Client: The target is Excisionase-like domain-containing protein from Acinetobacter.

Target sequence: MASFQGMTIEEALKSEPVLKTADLEQILKRSSRTLCRWQDEEEFENPMPKPFSACRNSGNNYDSGKILTWFQSLPLRKKKKR

Starting minibinder: HLLRRRAARLIRELSSEIRRYQREYPDKEDELHFISLLLQSVAMHVSRNWKTVDFDAAIAELERIRRKAREVVQ

Consultant: All structures and outcomes here are computed predictions rather than laboratory measurements.

Client: The first trial is M44T, in the binder's second helix. Would binding suffer?

Consultant: No, it is predicted to hold steady. M44 rests against target M7 and T8, while the shorter threonine reaches only T8. The M7 contact therefore seems dispensable. The starting sequence remains the working design.

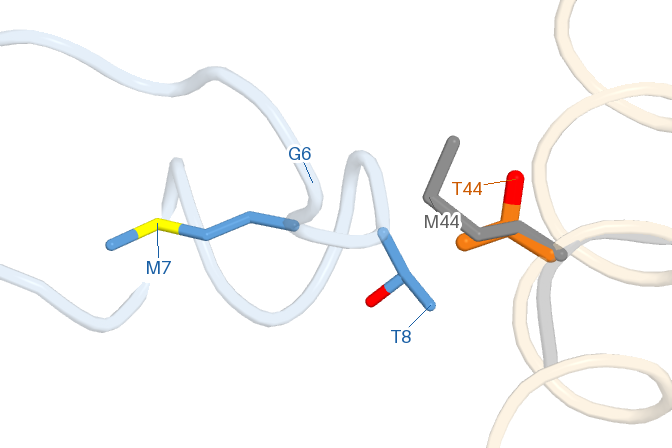
M44T beside target G6, M7 and T8, with the old side chain in gray, the new one in orange and target residues in blue. These views use one predicted model apiece and draw its polar contacts as dashes; only those that persist from model to model count as bonds in the text.

Client: What is the expected outcome of E31K, in the same helix?

Consultant: Probably much weaker binding. Binder E31 lies against target K78, and the variant has no reliable bound structure. Reversing the charge beside a lysine plausibly causes repulsion, so E31 stays.

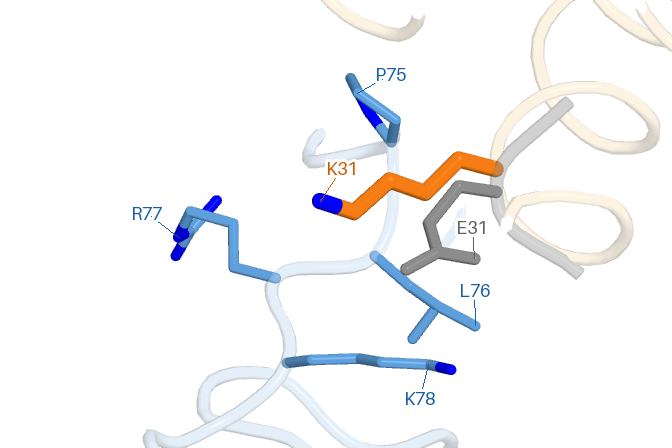
E31K with target P75, L76, R77 and K78.

Client: Is D30I+M44T predicted to strengthen or weaken binding?

Consultant: It is predicted to weaken it greatly. D30, in the binder's second helix, forms salt bridges with target R37 and K78, hydrogen-bonds to target W38 and touches target F44. Isoleucine cannot make those polar bonds, and the variant's placement is uncertain. Since M44T alone changes little, D30I is the likely cause. The pair is dropped.

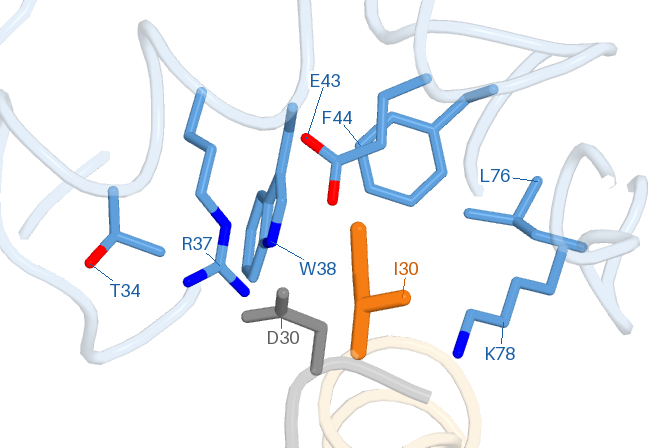
D30I among target R37, W38, E43, F44 and K78.

Client: How would you rate D30E+H33M?

Consultant: Very harmful to predicted binding, so neither is kept. Binder H33, a turn along from D30, hydrogen-bonds to target R30 and the backbone of target L28, and nestles against the target's R30 and W38. Methionine lacks the ring's polar nitrogens, while glutamate keeps the charge at position 30 but holds it farther out. Either could disturb the fit, and there is no dependable complex to inspect.

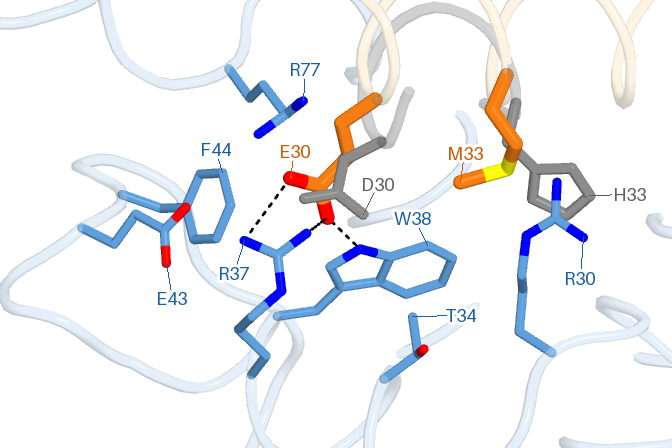
D30E+H33M with target R30, R37, W38 and E43.

Client: Could you say whether F34M+L38W, midway along the second helix, is favourable?

Consultant: Yes, it is predicted to be favourable. Binder F34 sits against target W70, F71, P75 and L76. The flexible methionine gives up P75, keeps the others and reaches target W38. Binder L38 touches only target F71, whereas tryptophan there also covers target L74.

Nearby, binder E31 gains contact with target L76, and binder D30 settles against target W38 while losing target F44 and its salt bridge to K78. The pair may fit this hydrophobic patch better, though neither substitution can be credited alone. Both enter the working design.

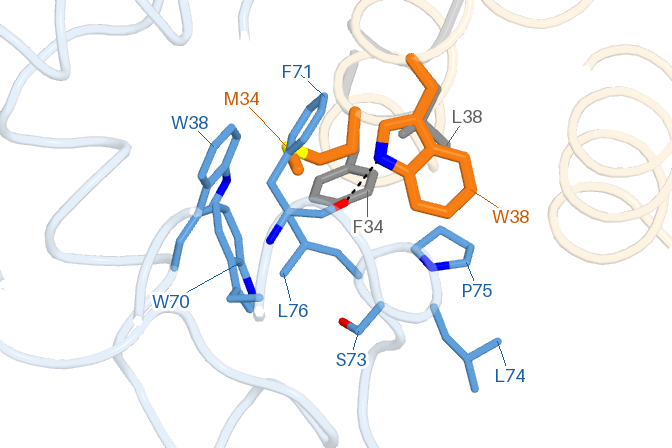
F34M+L38W against target W38, W70, F71, L74, P75 and L76.

Client: Gain, loss or no change from H33N+I35V?

Consultant: A large predicted loss. Binder H33 bonds to target L28 and R30, and binder I35 leans on target P75. With both shortened, no convincing bound arrangement emerges. Asparagine is polar but may not span the histidine's partners, and valine offers the proline less surface. The trial cannot separate these effects, and both are discarded.

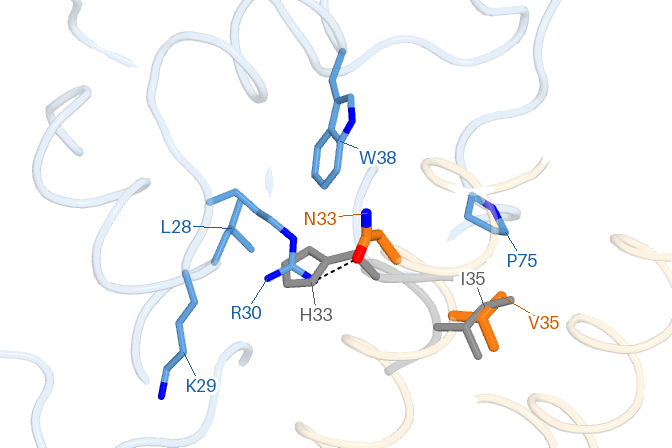
H33N+I35V near target L28, R30, W38 and P75.

Client: If D30A+E31I were made, would binding suffer?

Consultant: Yes, it is expected to suffer badly. Alanine removes the carboxylate that links binder D30 to target R37 and W38. Isoleucine replaces an acid lying against target L76 and K78. The new contacts are unclear, but removing negative charge beside basic target residues is a plausible cause. The working design keeps both acids.

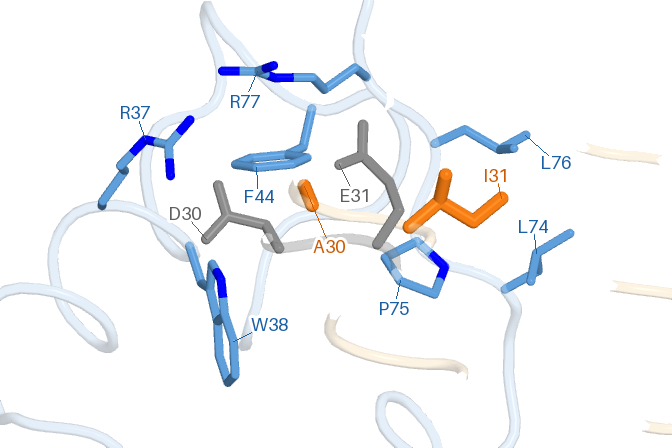
D30A+E31I with target R37, W38, L76 and R77.

Client: What is the expected outcome of D30P alone?

Consultant: Probably greatly diminished binding. Proline can replace neither the salt bridge to target R37 nor the hydrogen bond to target W38, and it may distort the helix. The variant cannot be placed reliably. Aspartate stays, and it seems to suit this site despite the like charge of target E43 nearby.

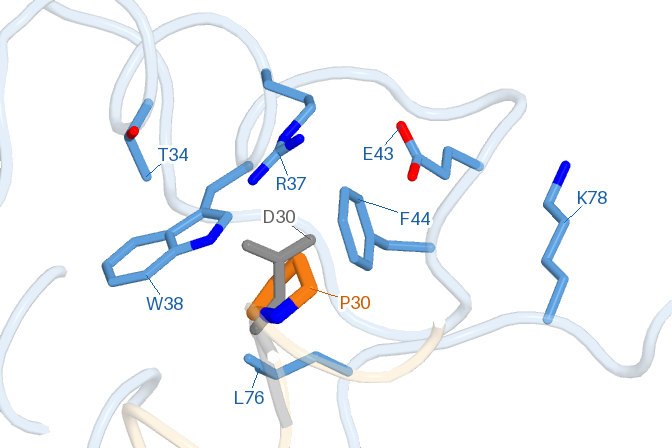
D30P among target R37, W38, E43 and F44.

Client: Is E29Q+K68I predicted to strengthen or weaken binding?

Consultant: It is predicted to strengthen it. In the second helix, binder E29 has a salt bridge with target R30, whereas glutamine makes no lasting contact. In the third helix, binder K68 touches target P75, as does the isoleucine replacing it. A nonpolar side chain may suit the proline ring better, but the contacts alone do not explain the gain or assign it to either substitution. Both are carried forward.

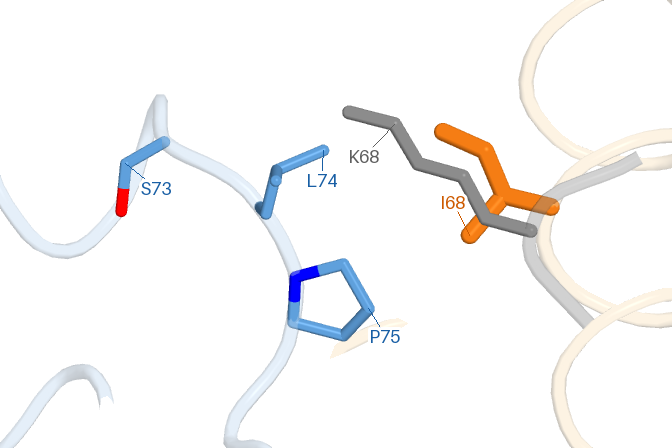
K68I beside target S73, L74 and P75.

Client: Rate S41D, farther along the second helix.

Consultant: Most likely beneficial, according to the prediction. Binder S41 hydrogen-bonds to target E10. Aspartate fits against target T8 and I9 and bonds to the backbone of I9 and E10. These residues begin a target helix, where exposed backbone NH groups welcome a negative charge, so the aspartate probably caps that helix. D41 joins the working design.

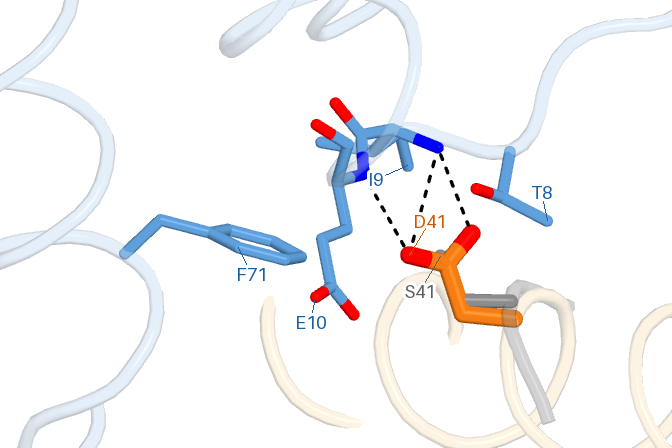
S41D with target T8, I9, E10 and F71.

Client: Is W38L+D41N a favourable change to the binder?

Consultant: No, the prediction is unfavourable. In the working design, binder W38 hydrogen-bonds to the backbone of target F71 and spreads over target F71, L74 and P75. Leucine retains only the packing against F71, although binder I68 picks up target L74.

Asparagine at binder position 41 preserves the backbone bonds, and its packing shifts from target T8 and I9 to I9, E10 and F71. Losing the tryptophan ring, the capping charge or both could explain the decline. Neither substitution is adopted.

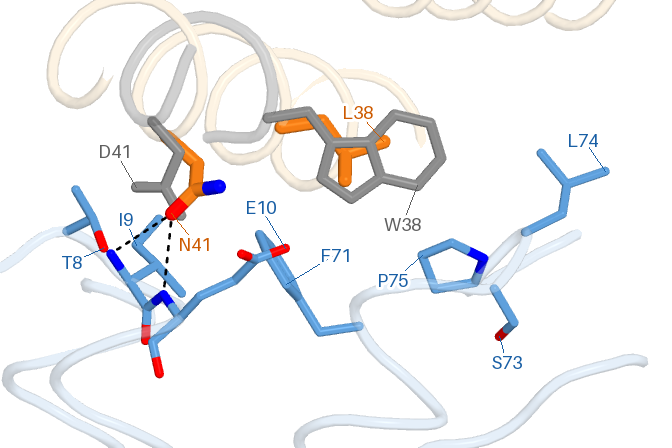
W38L+D41N with target T8, I9, E10, F71, L74 and P75.

Client: Gain, loss or no change from H33Y+L37I?

Consultant: A predicted loss. Tyrosine keeps the histidine's bond to the backbone of target L28 and still lies against target R30 and W38, but the hydrogen bond to R30 disappears. One turn along, binder L37 meets target I9, L28 and F71, while isoleucine, which branches closer to the backbone, misses L28. Either loss may matter, and a new contact between binder D41 and target F71 apparently does not compensate. The working design is unchanged.

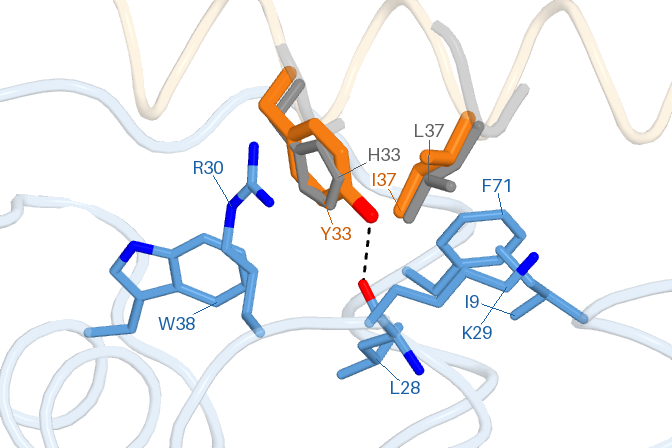
H33Y+L37I against target I9, L28, R30, W38 and F71.

Client: Would binding suffer with L37Y?

Consultant: Yes, modelled binding falls sharply. The leucine occupies a hydrophobic hollow between target I9, L28 and F71. Tyrosine is probably too bulky there and may bury its hydroxyl without a partner, though no trustworthy complex is available to confirm that. The binder keeps L37.

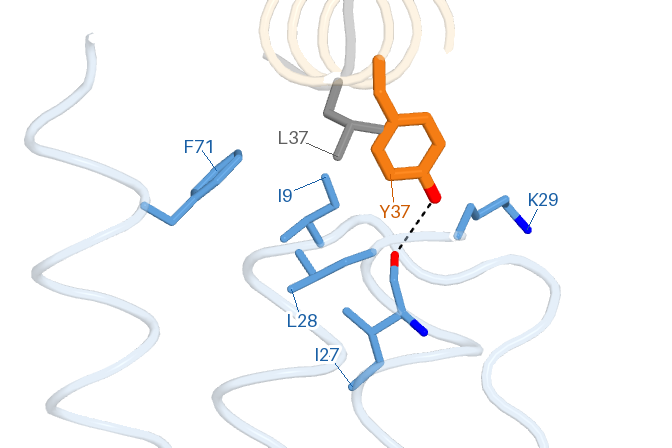
L37Y with target I9, I27, L28 and F71.

Client: What outcome is expected from D41M+I68A?

Consultant: Much weaker binding is expected. Methionine touches target T8, E10 and F71 but loses the aspartate's bonds to the target backbone. Alanine, like isoleucine, contacts target P75, and binder D27 gains a backbone hydrogen bond with target K78. Losing the helix cap is a plausible explanation, although the smaller side chain at position 68 may contribute. Both are set aside.

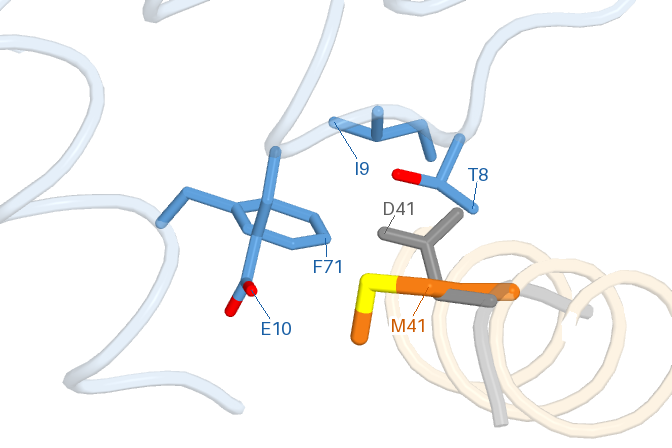
D41M beside target T8, I9, E10 and F71.

Client: Does I68V+V72A, in the third helix, strengthen or weaken predicted binding?

Consultant: Neither; predicted binding stays about the same. Valine at binder position 68 preserves the contact with target P75. Binder V72 only grazes that proline, and alanine has no consistent contact. This edge of the interface seems to tolerate trimming, but without a gain the working design stands.

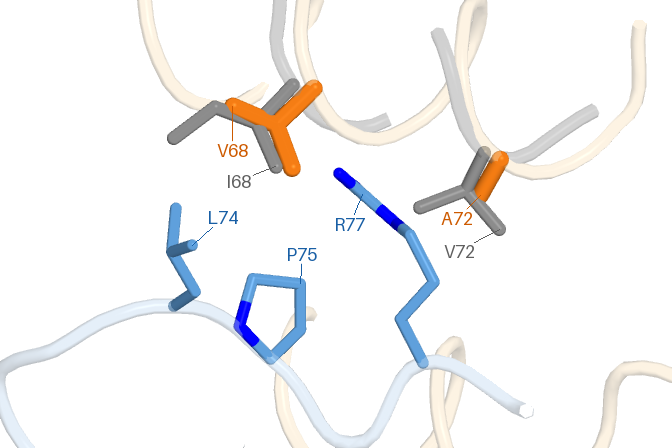
I68V+V72A near target L74, P75 and R77.

Client: How would you rate H33Q on its own?

Consultant: Very harmful in the prediction. Glutamine still hydrogen-bonds to target R30 and rests against target R30 and W38, but it loses the bond to the backbone of target L28. Binder D27 gains a backbone hydrogen bond with target K78, apparently to little effect.

The earlier tyrosine keeps the L28 bond and loses the R30 bond, so histidine's advantage may be that its compact ring makes both at once. H33 is retained.

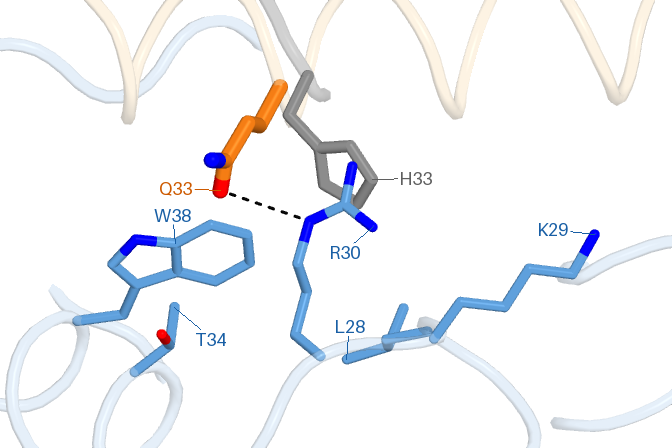
H33Q with target L28, K29, R30 and W38.

Client: Could you say whether D27H is favourable?

Consultant: It is predicted to be neutral. Binder position 27 lies in the loop before the second helix, and either side chain merely brushes target K78. Its charge seems to matter little, and the working design keeps D27.

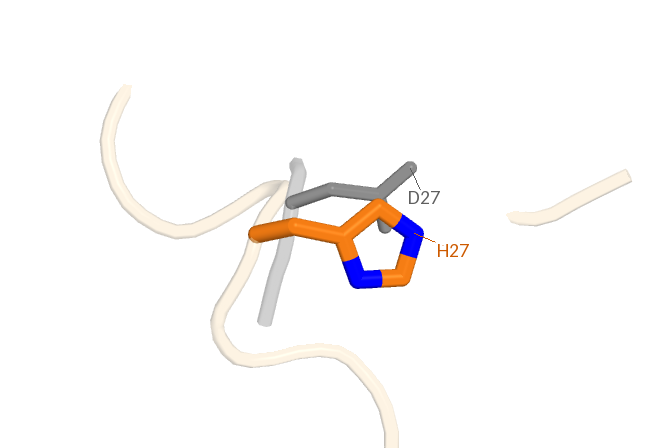
D27H, with no target residue close enough to be drawn.

Client: Which design is best overall?

Consultant: The one carrying E29Q+F34M+L38W+S41D+K68I. It is predicted to bind far better than the starting design, and its interface is modelled with confidence.

Final sequence: HLLRRRAARLIRELSSEIRRYQREYPDKQDELHMISLWLQDVAMHVSRNWKTVDFDAAIAELERIRRIAREVVQ

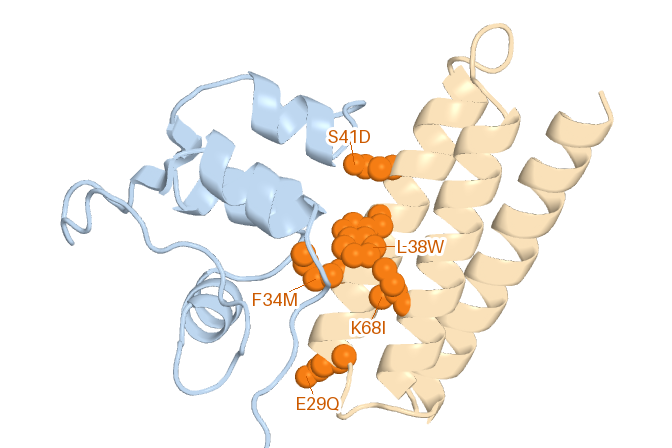
The whole final complex, with the target in pale blue, the binder in pale orange and side chains that differ from the start as orange spheres.

Client: What does this target want from a binder?

Consultant: The predictions favour a helix with a hydrophobic centre and precise polar contacts on either side. On one side, binder D30 pairs with target R37 and W38, and binder H33 links target R30 with the L28 backbone. On the other, binder D41 appears to cap the target helix at I9 and E10. Binder R48 adds a salt bridge to target E11, though no trial tests it.

In the centre, they favour leucine at binder position 37, between target I9, L28 and F71, and the binder pair M34 and W38 across the patch around target F71. Binder I35 and I68 give target P75 nonpolar neighbours, with valine also tolerated at 68. Binder positions 27, 44 and 72 accept the substitutions tried, and the salt bridge from position 29 appears dispensable.

The predictions argue against lysine at binder position 31, tyrosine at 37, and replacing binder D30, H33 or D41. Even close chemical relatives deserve caution at those three sites, although several appear only in paired substitutions. Reach and hydrogen-bond geometry seem to matter there alongside charge.